Client: The target is nucleoside-triphosphatase THEP1 from Alcaligenaceae: MNDEYTGIPAAAILHDSQDHSDELLLRFAMQLKRQGLRVHGVVQAPQTLSATGARQMGIIDLADGSRLSISQDRGAGARGCCVDPGALAEASIILRRACEQGADLVVVNRFGTLETEGGGFASDLLALMSADIPVLTVVERKYLAGWRRFTGGMAAELPPSAESLREWYASLPRECEAGLEQAGEPSIRPLS

The starting design is a 63-residue minibinder: SNRRRFRRLLRLVLRLQLVAGEKAREEVEELFEIFWRKGGNMSDEEYEALEERVERRIRSFEQ

Predicted complex (target, then binder):
Amino acid sequence: MNDEYTGIPAAAILHDSQDHSDELLLRFAMQLKRQGLRVHGVVQAPQTLSATGARQMGIIDLADGSRLSISQDRGAGARGCCVDPGALAEASIILRRACEQGADLVVVNRFGTLETEGGGFASDLLALMSADIPVLTVVERKYLAGWRRFTGGMAAELPPSAESLREWYASLPRECEAGLEQAGEPSIRPLS
Amino acid sequence: SNRRRFRRLLRLVLRLQLVAGEKAREEVEELFEIFWRKGGNMSDEEYEALEERVERRIRSFEQ
């Protein structure tokens, strides 16, 4: 994999079914947030099952840890998830607000079927990327072609490790030098 | 420099993709292909022409 900066300050963690990419994404985001960086966005919530065996999927807002249910996998022979448009709109408000306020990192839980088709969080991702706000998401390999089409191949693709995420983030251009952080200038906003 | 112009043009293409969605899908794919083929090795005149083209397209969807 080419380690050079790709031009879009965005990356996708390459996720296989046995990886713990959602937890990795959350841990990385919280680590940066604890360092005083402005980190916003949503991460995948742990999967739960309804009483009928339907898988319930949700996201967690990094601002307060609150959970939104955004889809259910119907399980009983249904073809894919039933997405709640209202919940997606609520999550999009979180991402749009982060774009308007500025951020040192915005995390988006997944790039998947909806985004490959121009739905879901696709518009929010484009707004963030066009504003040069660093974006990190998770992509399953079956959607990798869609991710590459969406970004024109100009964004990073990362193995699921803390080291790769750290190295990617460190490689991004900053508005300020590390030394300016210690001079008291408001070049990096702690916690916002 | 060419790196700064490359990034600027890329941001414009992402904005075109945002405002136009599916209506500009083929055009955005073409622009990405130009980026891959040229690798940022475009003259100032080439950058200017593409920037102007993309800006005009963005305006057409915002009006």

Where does it sit?

Consultant: Binder helix 1 lies against target G7, I8, D132, M154 and the helical stretch from S123 to S130. Helix 2 covers target R149 to M154. Every structure and binding effect here is computed, not measured. Each mutant is compared with the parent sequence, the best design so far.

Client: Binder L14 packs on target I8, M129 and S130, and binder R25 sits near the like charge of target R149. Rate L14->M with R25->E.

Consultant: Very harmful, by prediction. No reliable pose emerges. Glutamate should suit R149, so I suspect the flexible methionine, but the replacements cannot be separated.

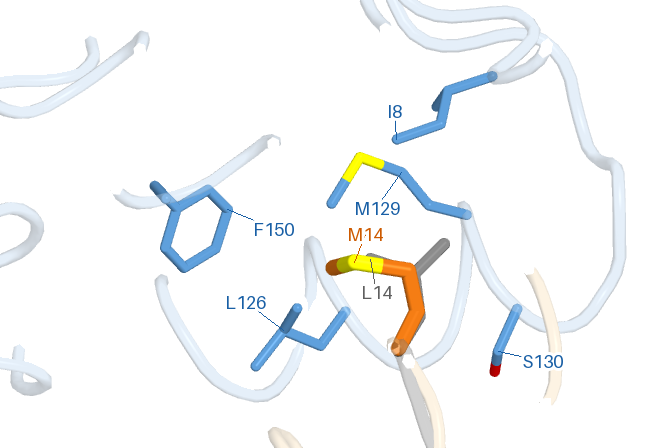
L14->M overlaid on the parent's pose by target I8, M129 and S130, with the old side chain gray, the new orange and the target blue. Throughout, dashed lines are the polar contacts of just the one model drawn; some don't hold up in repeat predictions, and the text doesn't count them.

Client: Binder R15 grazes target S130, and F35 rests on target M154. Do R15->E and F35->M compromise binding?

Consultant: Yes, they are predicted to, and the pose becomes uncertain. Losing the ring or reversing the charge could be responsible.

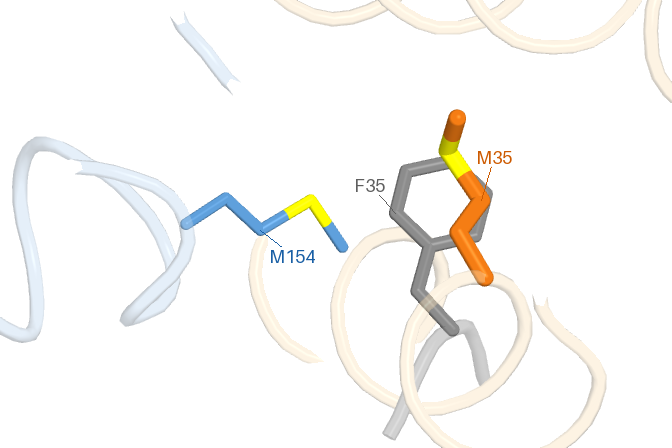
F35->M beside target M154.

Client: Besides L14 and R25, take binder L18, on target S123, L126 and A127, and W36, which hydrogen-bonds to target G152's backbone and covers G153 and M154. L14->N, L18->Q, R25->Q and W36->N: help, hurt or neutral?

Consultant: They hurt badly in the prediction, leaving no dependable pose. Small or polar amides probably strip away too much hydrophobic packing.

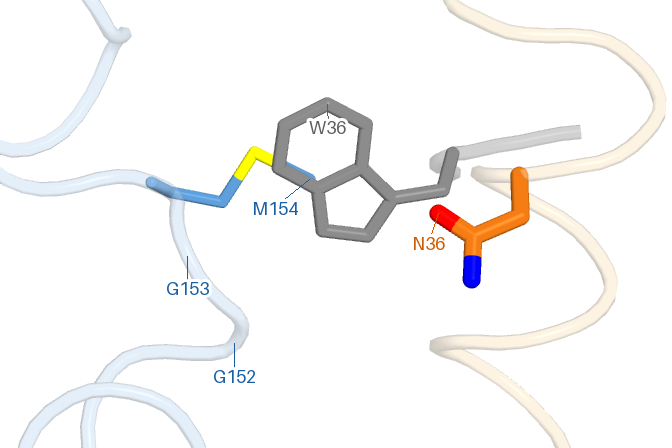
W36->N overlaid on the parent's pose by target G152, G153 and M154.

Client: Binder F6 touches target M154, and L10 touches G7, I8 and M154. Rate F6->M with L10->I.

Consultant: Beneficial, the prediction says, so both enter the parent sequence. M6 has no steady target contact, while I10 keeps I8 and M154. The contacts don't explain the gain.

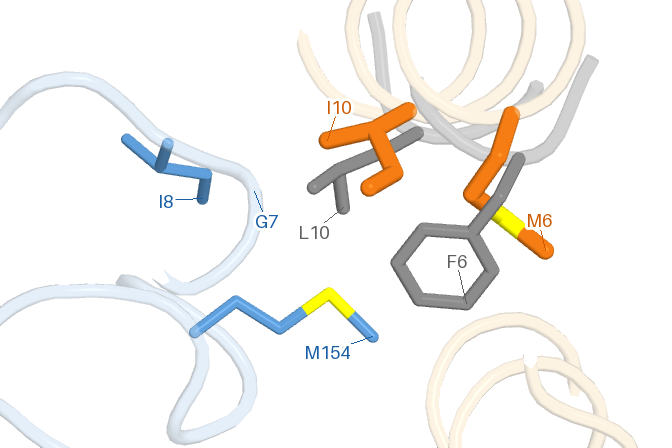
L10->I and F6->M near target G7, I8 and M154.

Client: Binder R11 touches target S130 and forms a salt bridge with D132. R15 grazes S130, E29 grazes R149, and F32 covers T151, G152 and M154. Do R11->L, R15->F, E29->D and F32->I compromise binding?

Consultant: Yes, severely, as modelled. The binder shifts, putting L11 on target I8, M129 and M154, and F15 on A122, S123, L126 and F150. D29 and I32 make no steady contact. The new hydrophobic groups may draw helix 1 over at helix 2's expense.

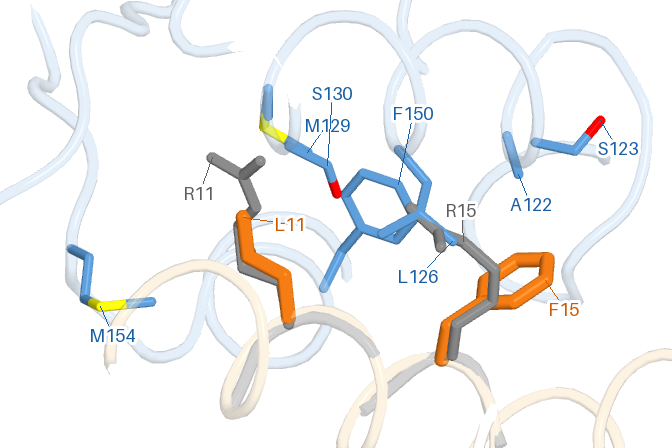
R11->L and R15->F, with the old binder overlaid on the new pose, near target L126, M129, F150 and M154.

Client: Binder F35 leans on target M154. Does F35->L help, hurt or make no difference?

Consultant: It is predicted to be about neutral, so F35 stays. Leucine only brushes M154, and binder W36 loses its contacts with target G152 and G153. Those particular contacts seem dispensable.

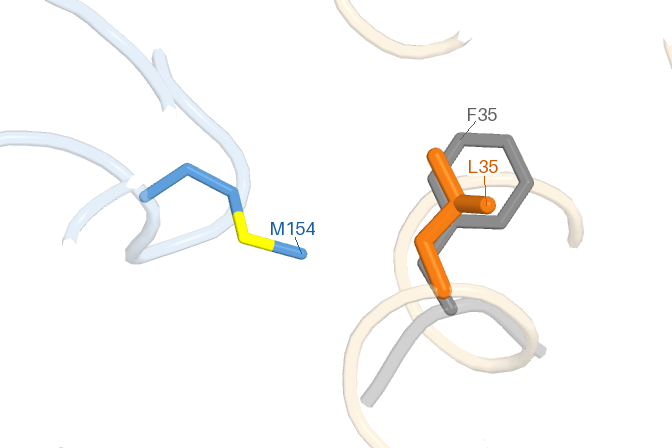
F35->L beside target M154.

Client: At that same M154 contact, rate F35->K.

Consultant: Harmful, according to the prediction. Lysine still packs on M154, but binder R11 loses its salt bridge to target D132. A charge may be a poor neighbor for methionine.

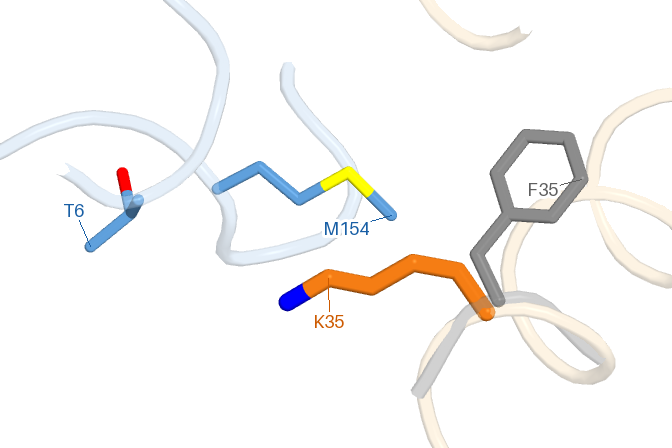
F35->K near target T6 and M154.

Client: Binder R3 grazes target Y5 and R15 grazes S130. L14 sits on I8, M129 and S130, and F32 on T151, G152 and M154. Do R3->Q, L14->M, R15->K and F32->H compromise binding?

Consultant: Yes, a large loss is predicted, with no trustworthy pose. Positions 14 and 32 are likelier causes, since they do much more of the packing.

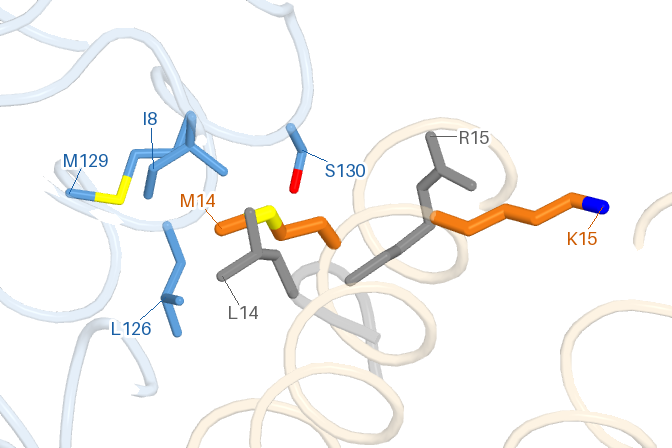
L14->M and R15->K near target I8, L126, M129 and S130.

Client: Binder I10 contacts target I8 and M154. Q17 rests on target L126 and hydrogen-bonds to F150's backbone. I10->T with Q17->M: helps, hurts or neutral?

Consultant: The pair is expected to hurt greatly, and no clear pose forms. Threonine brings a hydroxyl to a greasy spot, and methionine cannot donate that hydrogen bond. Either could matter.

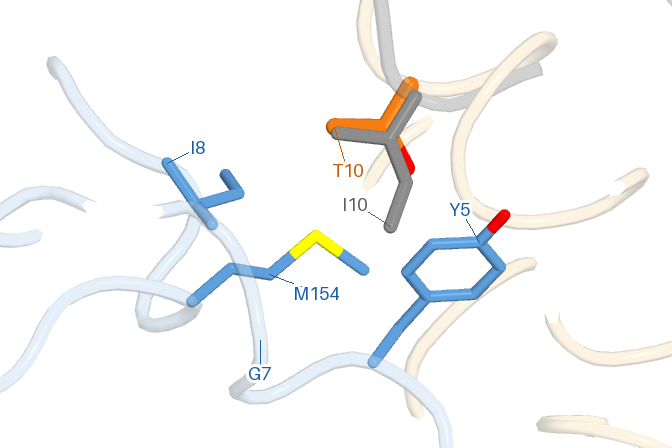
I10->T near target G7, I8 and M154.

Client: Rate R11->F alone, where the binder's arginine meets target S130 and pairs with D132.

Consultant: Strongly harmful, by prediction, with no settled pose. A rigid, nonpolar ring probably suits this polar edge poorly.

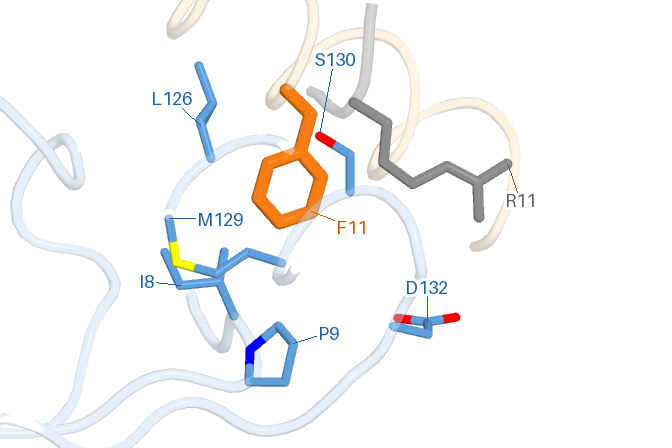
R11->F near target M129, S130 and D132.

Client: Binder L14 lies against target I8, M129 and S130. Does L14->Y compromise binding?

Consultant: No, it is a large predicted improvement and joins the parent sequence. Tyrosine keeps those contacts, adds target L126 and T151, and hydrogen-bonds to T151's backbone. The ring likely fills the space better while its hydroxyl anchors it. Elsewhere, binder R7 gains packing on target G7, and W36 on M1. Binder R11 loses its salt bridge to D132, so that bridge appears optional.

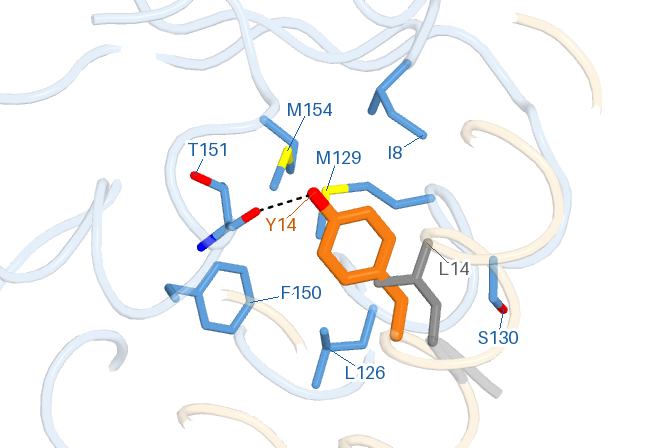
L14->Y among target I8, L126, M129, S130 and T151.

Client: Binder R11 now hydrogen-bonds to target S130's backbone and packs on S130 and D132. L18 spans target S123, L126 and A127. R11->K with L18->A: helps, hurts or neutral?

Consultant: Hurts, in the prediction. K11 bridges to D132 but lacks the backbone bond, and A18 reaches only L126. Binder G40 gains a backbone hydrogen bond to target Y5. The new polar contacts apparently don't repay the losses.

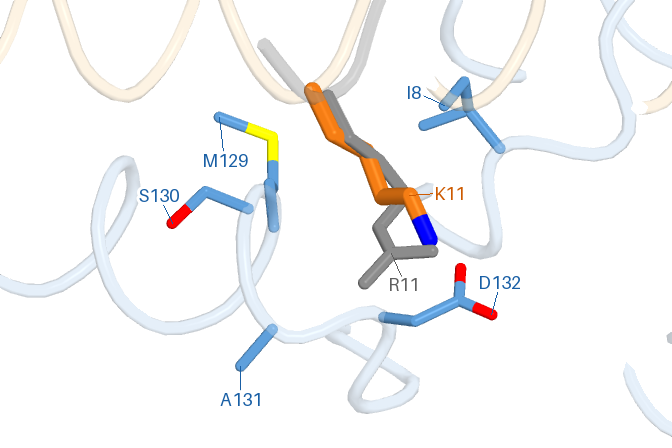
R11->K near target S130 and D132.

Client: Binder R7 packs on target G7, I8 and P173, and R25 remains near R149. Rate R7->M with R25->K.

Consultant: Very harmful, as computed, and the pose is unresolved. Lysine preserves the charge at 25, so I suspect the loss of R7, though it isn't tested alone.

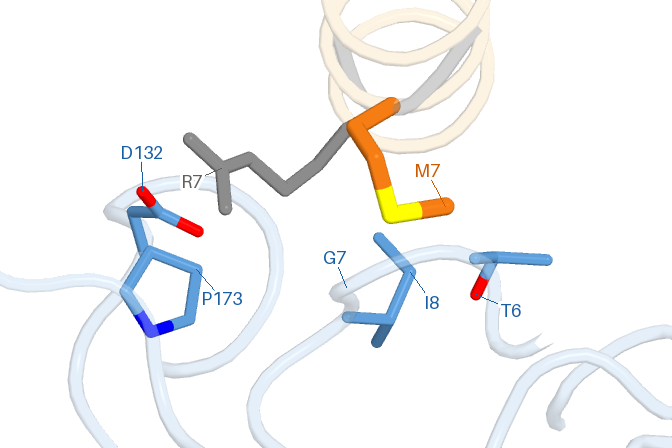
R7->M overlaid on the parent's pose by target G7, I8, D132 and P173.

Client: Binder F35 still sits on target M154. Does F35->W compromise binding?

Consultant: Yes, the prediction falls, although tryptophan keeps M154 and adds target T6. Contacts alone don't explain that. The position may prefer a moderately sized hydrophobic group.

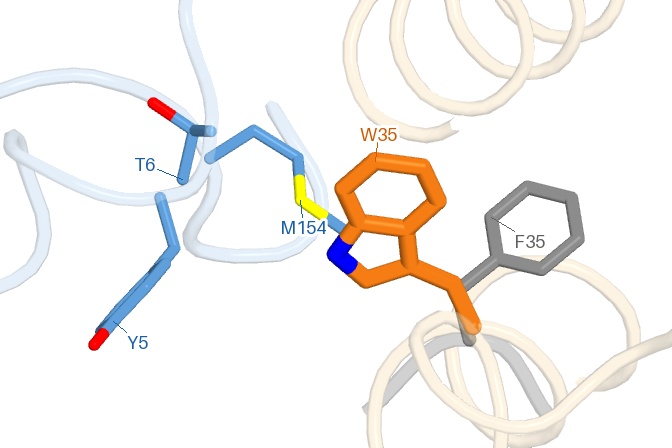
F35->W near target T6 and M154.

Client: Binder A20 and N41 have no steady target contact, R25 is near target R149, and W36 now rests on target M1. A20->G, R25->M, W36->R and N41->R: help, hurt or neutral?

Consultant: They are predicted to help, and all are carried forward. R36 hydrogen-bonds to target G152's backbone, M25 brushes R149, and G20 and R41 make no steady contact. The new bond and reduced charge repulsion are plausible causes, but neither is isolated.

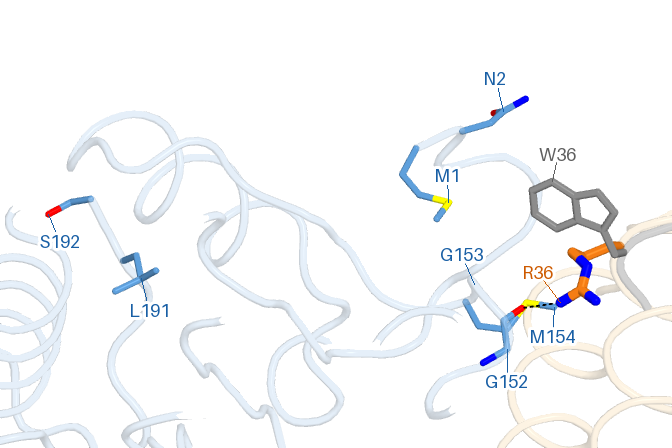
W36->R near target M1, G152, G153 and M154.

Client: Binder R4 has no steady partner. I10 meets target I8 and M154, L18 meets S123, L126 and A127, and F32 meets T151, G152 and M154. Rate R4->N, I10->T, L18->M and F32->L.

Consultant: Highly harmful, by prediction, with no credible pose. Altering three packing positions together is probably too disruptive.

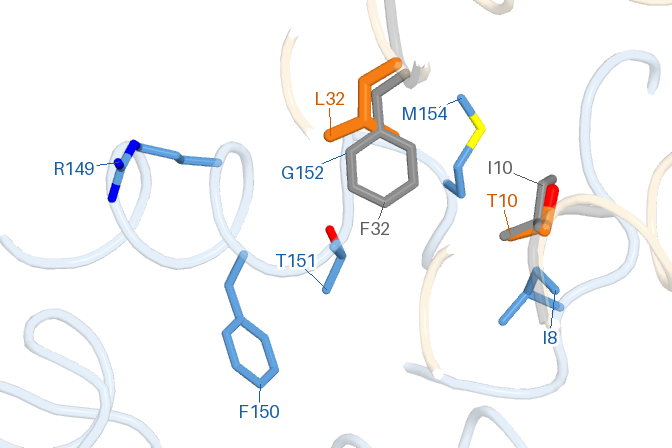
F32->L and I10->T overlaid on the parent's pose by target I8, T151, G152 and M154.

Client: Binder R15 only skims target S130. Does R15->Y compromise binding?

Consultant: No, it roughly matches the parent sequence in predicted binding, so R15 stays. Tyrosine packs on S130, while binder F32 loses target M154, perhaps an even trade.

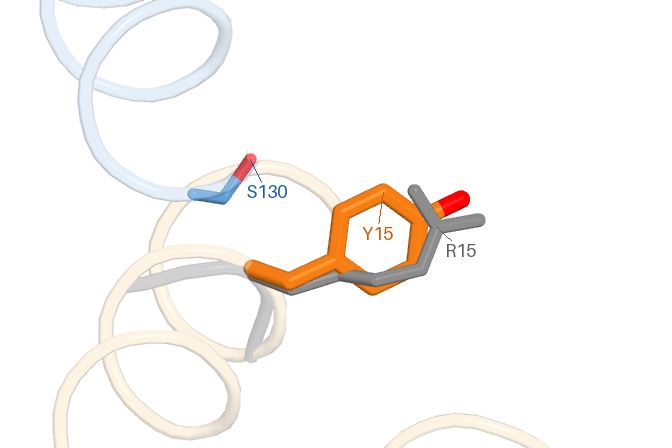
R15->Y beside target S130.

Client: Which design is best overall?

Consultant: The one carrying F6->M, L10->I, L14->Y, A20->G, R25->M, W36->R and N41->R. Its modelled interface is confident, and its predicted binding is far better than at the start.

Its sequence is: SNRRRMRRLIRLVYRLQLVGGEKAMEEVEELFEIFRRKGGRMSDEEYEALEERVERRIRSFEQ

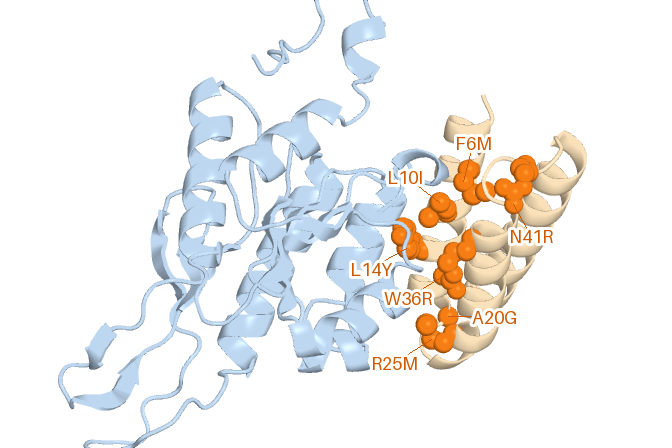
The final complex, with the target pale blue, the binder pale orange and side chains that differ from the start as orange spheres.

Client: What does this target want from a binder?

Consultant: Most clearly, the predictions favor tyrosine at binder position 14, packing among target I8, L126, M129 and S130 and bonding to T151's backbone. Around it they favor hydrophobic side chains: I10 on target I8 and M154, L18 on the target helix, F32 over T151 and G152, and phenylalanine or leucine at 35.

The favored polar contacts mostly reach target backbone: binder R11 to S130, Q17 to F150 and R36 to G152. Binder R7 and E29 add salt bridges to target D132 and R149, and an uncharged residue at 25 may suit R149 too.

The predictions argue against phenylalanine at 11 and lysine or tryptophan at 35. They also discourage smaller or more polar residues at 10, 18 and 32, though that evidence comes only from combined replacements.